# A helical minibinder against a GNAT family acetyltransferase

The starting design is a 93-residue minibinder that rests two of its helices against a GNAT family N-acetyltransferase from Enterococcaceae.

Target sequence: MEEKNVEIKVNEPLSVEEVAAVYEETAFDKPIEDKNRLQDMINHTPLVFSAWCNGTLLGFARCLTDFEYFCYLSDILILPAYQKQGIGKMLVNEIEQYLGNRTTISLRADEKALGFYKQFDFQPTDKMYRIHREG

Starting design: MEEDTEEEIEEFIKERVEEAKASVERAVELAGEYGVDKEEARRIFLEALEELLEYVKSMKLKSIREVRIAFAAIKWSLRILYNRLVKEAEERR

The binder's first helix lies along the target loop around Pro13 and reaches its acidic neighbors Glu12, Glu17 and Glu18. The third helix runs from the target's Phe67 and Tyr98, past Asn11 and Asn43, to Asp40.

All structures and changes in binding described here are computational predictions, unconfirmed by measurement. Each mutant is made from the best design so far, the incumbent, and compared with it. Replacements are always in the binder.

## 1. Positions 87 and 90

The first mutant has glutamate in place of Lys87, which forms a salt bridge with target Asp40, and alanine in place of Glu90, which grazes target Asn36. Predicted affinity is lower, and the starting design stays. Ala90 makes no lasting contact, while Glu87 puts a negative charge beside Asp40. Turning attraction into repulsion is the likely cost.

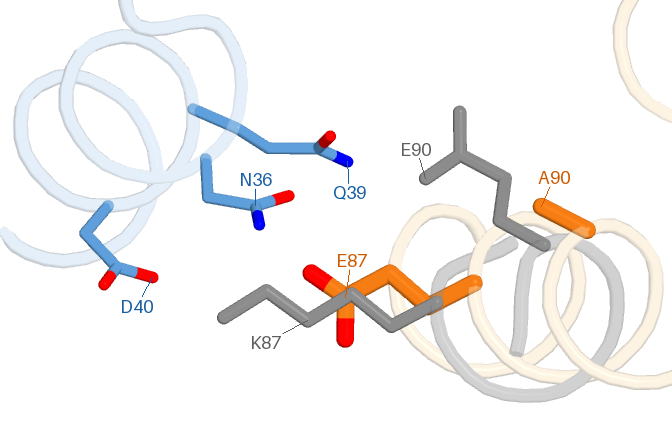
Glutamate in place of Lys87 and alanine in place of Glu90 near target Asn36, Gln39 and Asp40, with old side chains gray, new ones orange and target residues blue. Throughout, dashed lines are the polar contacts of just the one model drawn; the text follows the consensus of the predictions, so the two can differ.

## 2. Position 76

Arginine goes in place of Trp76, which hydrogen-bonds to the backbone of target Asn43 and rests against His44, Thr45 and Pro46. The predicted effect is about neutral, so the incumbent remains. Arginine keeps all these contacts except Thr45, though a few others lapse elsewhere. Its long side chain and hydrogen-bond donors can apparently stand in for the indole.

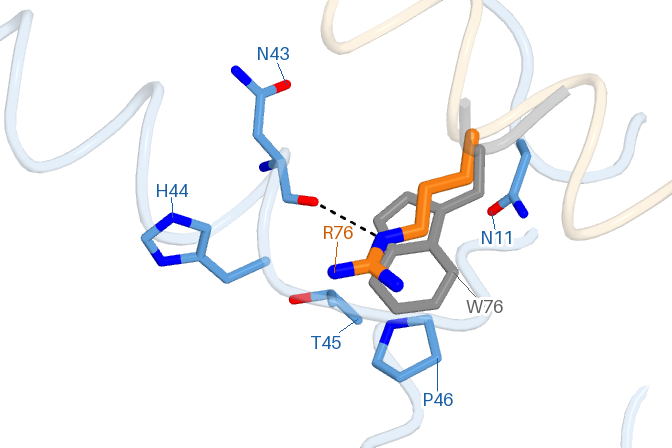
Arginine in place of Trp76, with target Asn11 and Asn43 through Pro46.

## 3. Positions 34 and 75

This mutant carries histidine in place of Tyr34 and tyrosine in place of Lys75. Tyr34 hydrogen-bonds to target Glu17; Lys75 pairs with target Glu12, leans on Asn11 and bonds to the Val10 backbone. The mutant is expected to be a far weaker binder and is dropped. No reliable binding arrangement emerges. Both replacements disturb partners of target glutamates, and either could be responsible.

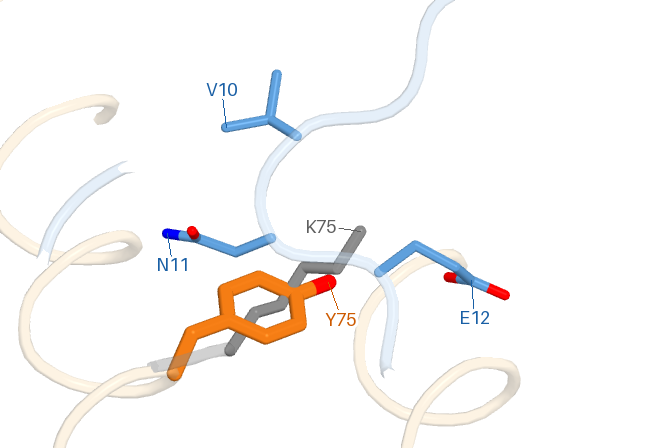
Tyrosine in place of Lys75, beside target Val10, Asn11 and Glu12.

## 4. Position 27

Lysine is tried in place of Ala27, whose methyl group sits against target Pro13. The mutant comes out far behind in the prediction, and the incumbent holds. The binder cannot be placed with confidence, plausibly because a long, charged side chain does not fit where the helix approaches the proline so closely.

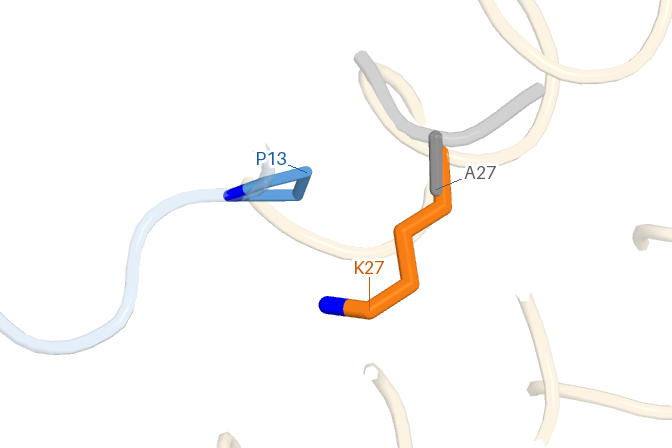
Lysine in place of Ala27, next to target Pro13.

## 5. Positions 23 and 83

Here arginine stands in place of Ser23, which hydrogen-bonds to target Glu12 and touches Pro13, and isoleucine in place of Asn83, which lies against target Gln39 and Asn43. Predicted affinity is much lower, and neither is kept. The complex has no dependable geometry. Arginine may crowd the loop, or isoleucine may suit its polar neighbors poorly.

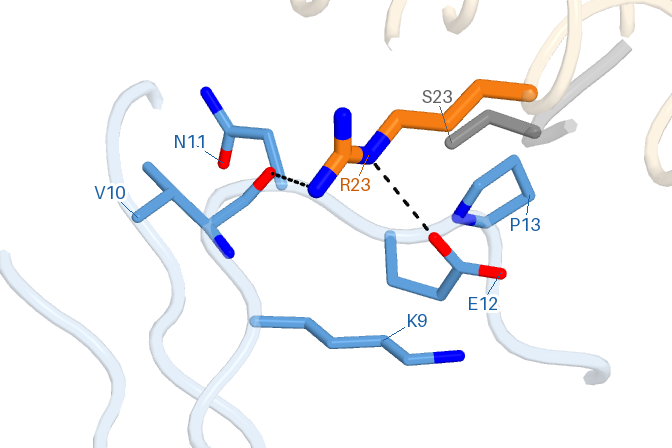
Arginine in place of Ser23, with target Lys9 through Pro13.

## 6. Positions 79 and 80

The replacements are asparagine in place of Arg79 and tyrosine in place of Ile80. Arg79 hydrogen-bonds to target Asn11 and the backbone of Ile42 and Thr45; Ile80 touches target Asn43 and bonds to it through its own backbone. The mutant ranks about level, leaving the incumbent unchanged. Asn79 bonds only to the Asn11 backbone, and Tyr80 finds no steady partner. New contacts elsewhere, with target Tyr98 and Asn43, may offset the losses.

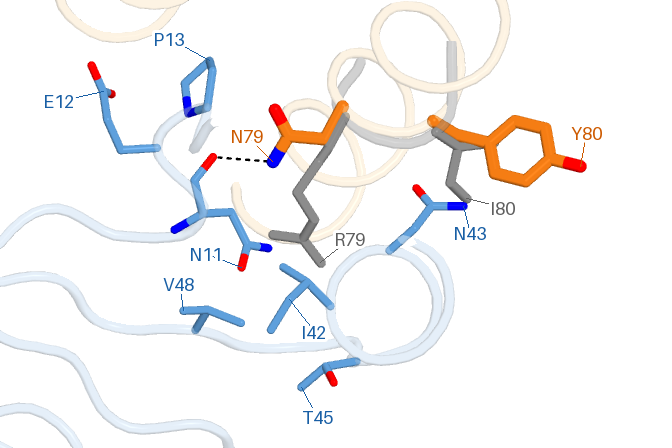
Asparagine in place of Arg79 and tyrosine in place of Ile80, near target Asn11, Ile42, Asn43 and Thr45.

## 7. Positions 65 and 82

Tyrosine goes in place of Arg65, which pairs with target Glu68 and bonds to the backbone of Phe67 and Leu99. Valine goes in place of Tyr82, which brushes target Leu14, Ser15 and Gln39. The predicted effect is negative, and both are discarded. Tyr65 keeps the backbone bonds and leans on Leu99 but cannot form the salt bridge, while Val82 falls out of contact. Either loss could matter.

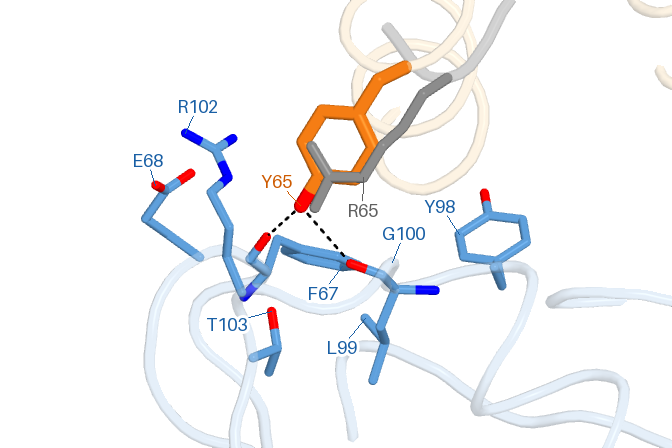
Tyrosine in place of Arg65, near target Phe67, Glu68 and Leu99.

## 8. Positions 30 and 79

This mutant combines proline in place of Leu30, which covers target Pro13, Leu14 and Ser15, with asparagine in place of Arg79, the link to target Asn11, Ile42 and Thr45. It ranks far lower and is set aside. No trustworthy complex is found. Since mutant 6 tolerates Asn79, suspicion falls on proline, which lacks the amide hydrogen a helix needs.

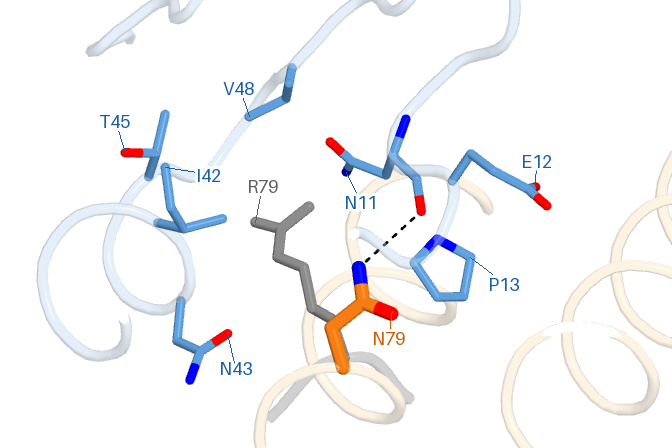
Asparagine in place of Arg79, near target Asn11, Ile42 and Thr45.

## 9. Positions 87 and 90

Arginine in place of Lys87, the partner of target Asp40, comes with aspartate in place of Glu90, at the fringe of target Asn36. This mutant is expected to be a stronger binder and becomes the incumbent. Arg87 preserves the salt bridge and also lies against Asn36, bonding to its backbone; Asp90 has no steady contact. The broad guanidinium group probably explains the gain, although it is not tested alone.

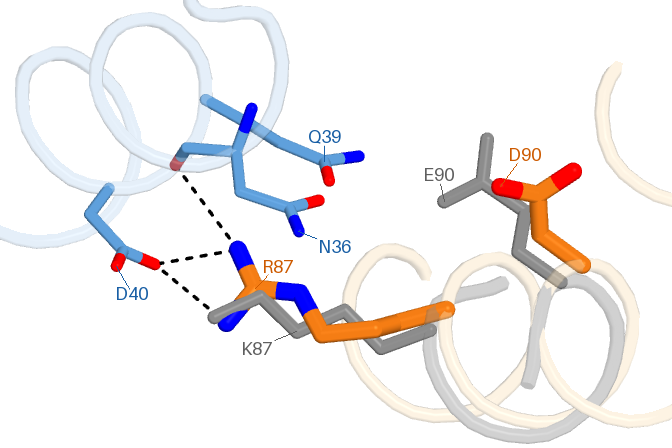
Arginine in place of Lys87 and aspartate in place of Glu90, with target Asn36, Gln39 and Asp40.

## 10. Position 75

Leucine is put in place of Lys75, which engages target Val10, Asn11 and Glu12. Predicted affinity is lower, so lysine stays. Leucine still touches Asn11 but loses both the backbone hydrogen bond and the salt bridge, suggesting that the charged tip is what counts here.

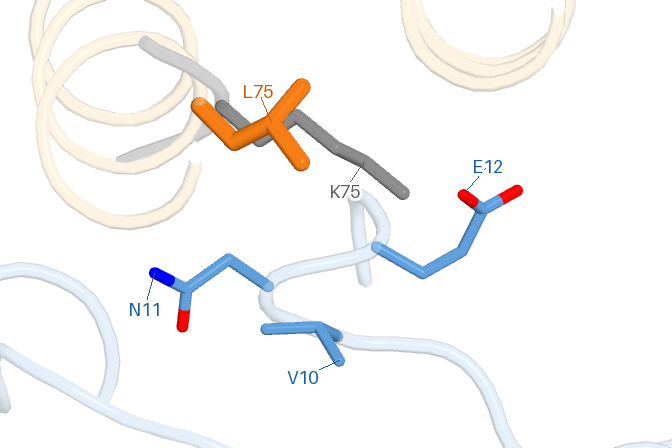
Leucine in place of Lys75, beside target Val10, Asn11 and Glu12.

## 11. Position 30

Histidine is tried in place of Leu30, now resting on target Pro13 and Leu14. The predicted effect is strongly negative, and leucine is retained. His30 only skims target Ser15 and Glu18, and binder Ser23 also loses its packing against Pro13. A flat, polar ring seems a poor substitute for an aliphatic cover on this loop.

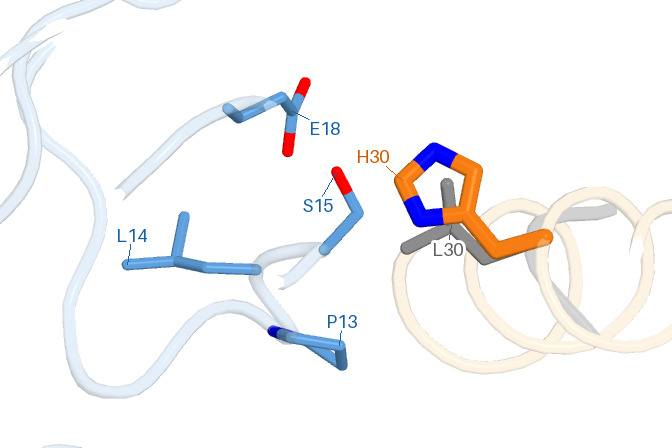
Histidine in place of Leu30, with target Pro13, Leu14, Ser15 and Glu18.

## 12. Position 69

The next mutant has alanine in place of Ile69, which lies against target Phe67. It comes out behind in the prediction and is not kept. Alanine falls short of the ring, while binder Arg65 loses its backbone bonds and ends up near the like-charged target Arg102. Isoleucine may both supply hydrophobic contact and steady this end of the helix.

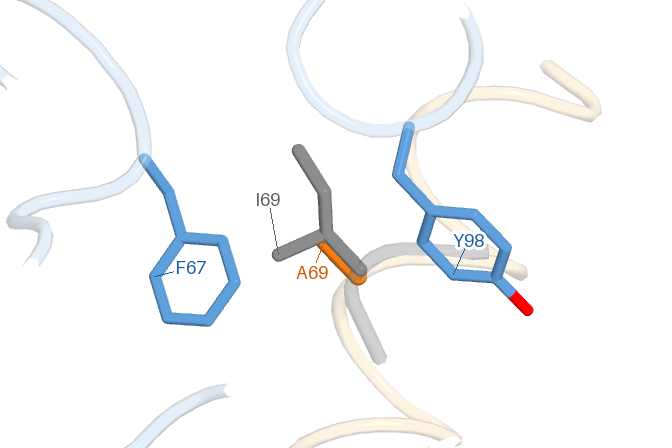
Alanine in place of Ile69, near target Phe67 and Tyr98.

## 13. Positions 79 and 86

Glutamine goes in place of Arg79, which bonds to target Asn11, Ile42 and Thr45, and isoleucine in place of Val86, which barely reaches target Gln39. The mutant ranks lower, so the incumbent stands. Ile86 remains marginal. Gln79 still touches Ile42 but trades three hydrogen-bond partners for the target's Leu14 backbone. That may be the cost, although mutant 6 shows that losing this arginine can be tolerated in another setting.

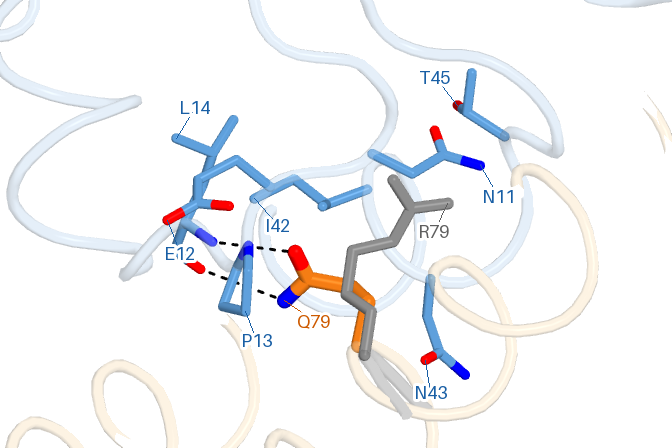
Glutamine in place of Arg79, near target Asn11, Leu14, Ile42 and Thr45.

## 14. Position 26

Lysine stands in place of Arg26, which lies against target Glu12 and Trp52, bonds to the Pro13 backbone and pairs with Glu18. A weaker binder is expected, and arginine stays. Lys26 merely touches Pro13. Charge alone appears insufficient without arginine's reach and its flat array of donors.

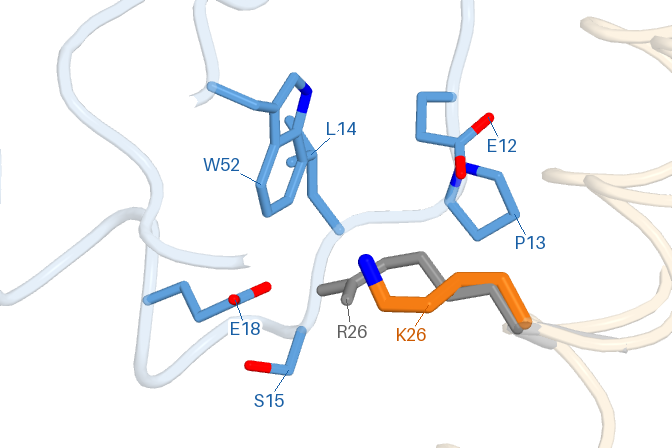
Lysine in place of Arg26, with target Glu12, Pro13, Glu18 and Trp52.

## 15. Positions 68 and 80

This mutant has leucine in place of Arg68, which rests on target Gln97 and Tyr98, and asparagine in place of Ile80, which contacts target Asn43. Predicted affinity is higher, making it the new incumbent. Both new side chains lie against the same partners, though position 80 loses its backbone hydrogen bond. Binder Arg65 gains a bond to the target's Tyr98 backbone and contact with Gly100. Leucine may suit a site where arginine forms no salt bridge, and asparagine a polar neighbor, but their shares cannot be separated.

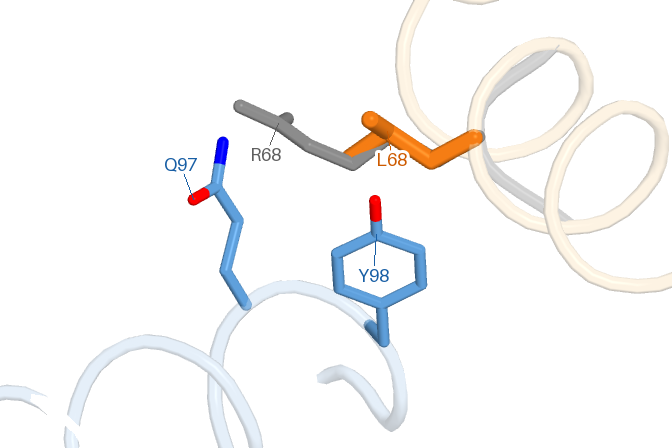
Leucine in place of Arg68, against target Gln97 and Tyr98.

## 16. Positions 58 and 76

Alanine goes in place of both Ser58, away from the interface in the second helix, and Trp76, which now bonds to the backbone of target Asn43 and Thr45 and rests on Thr45 and Pro46. Predicted affinity is essentially unchanged, and the incumbent is retained. Ala58 makes no contact, Ala76 touches target Asn11, and binder Asn80 picks up a bond to the Asn43 backbone. The large ring appears dispensable.

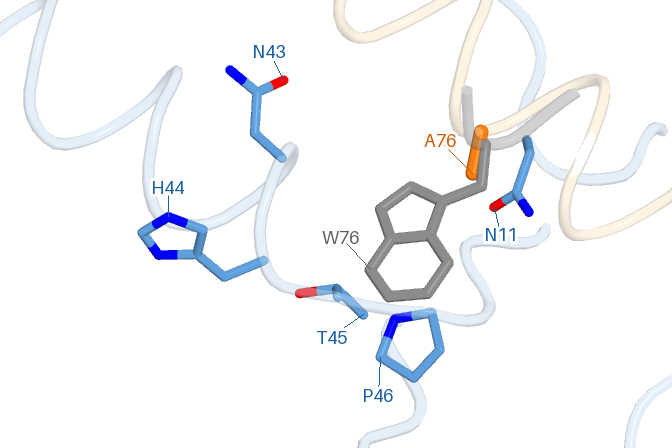
Alanine in place of Trp76, with target Asn11 and Asn43 through Pro46.

## 17. Positions 34 and 68

Glutamate in place of Tyr34, the hydrogen-bond partner of target Glu17, accompanies arginine in place of Leu68, which lies on target Gln97 and Tyr98. The mutant comes out behind in the prediction and is dropped. Glu34 faces a like charge at Glu17. Arg68 keeps its partners, but Arg65 loses the contacts gained in mutant 15. Both replacements may contribute.

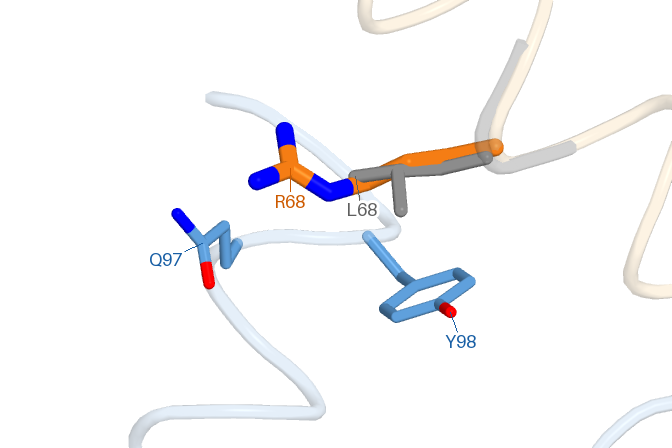
Arginine in place of Leu68, against target Gln97 and Tyr98.

## 18. Position 76

Arginine is tried again in place of Trp76, which contacts target Asn43, Thr45 and Pro46. The predicted effect is positive, and this mutant becomes the incumbent. Arg76 lies between target Asn11 and Pro46 and bonds to the Asn43 backbone. Binder Arg79, Asn80 and Tyr82 gain contacts, while a few others go, including Arg65's salt bridge. The same replacement is neutral in mutant 2, so its benefit probably depends on the intervening changes, perhaps the neighboring Asn80.

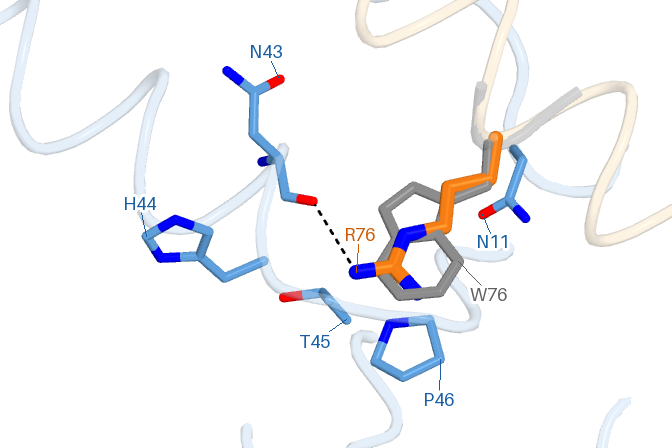
Arginine in place of Trp76, near target Asn11, Asn43 and Pro46.

## 19. Positions 27 and 80

Glycine goes in place of Ala27, which sits on target Pro13, and histidine in place of Asn80, which touches target Asn43 and bonds to its backbone. The mutant ranks lower, and neither is kept. His80 retains those contacts and adds a hydrogen bond, though Arg76 shifts its backbone bond to target His44. Gly27 hardly meets Pro13, and Tyr82 loses it too. Looser packing on the proline, with glycine's poor helix propensity, is a plausible cause.

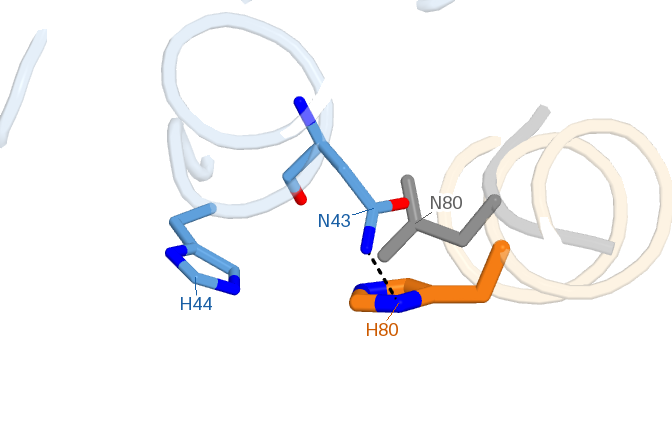
Histidine in place of Asn80, beside target Asn43 and His44.

## What the target wants

The best design is mutant 18, which carries Leu68, Arg76, Asn80, Arg87 and Asp90. It ranks far higher than the start, and its interface is predicted with confidence.

Final design: MEEDTEEEIEEFIKERVEEAKASVERAVELAGEYGVDKEEARRIFLEALEELLEYVKSMKLKSIREVLIAFAAIKRSLRNLYNRLVREADERR

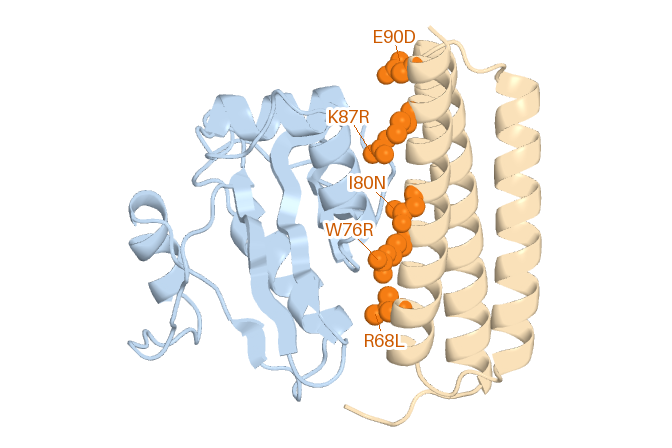
The final complex, with the target pale blue, the binder pale orange and side chains that differ from the start as orange spheres.

The predictions favor a close, nonpolar fit around target Pro13, supplied by a small alanine at binder position 27 and leucine at 30. A second patch, target Phe67 and Tyr98, suits aliphatic side chains such as the binder's Ile69 and probably Leu68.

Around these patches, they favor positive charges and hydrogen-bond donors: binder Arg26 for target Glu18, Lys75 for Glu12, Arg87 for Asp40 and Tyr34 for Glu17. Binder Arg65, Arg76, Arg79 and Asn80 bond to exposed target backbone, although positions 76, 79 and 80 accept alternatives in some settings.

The predictions argue against acidic side chains facing target Asp40 or Glu17, lysine or glycine at binder position 27, histidine or proline at 30, and trimming 69 to alanine. Even exchanging arginine for lysine at 26 lowers predicted affinity, so shape appears to matter along with charge.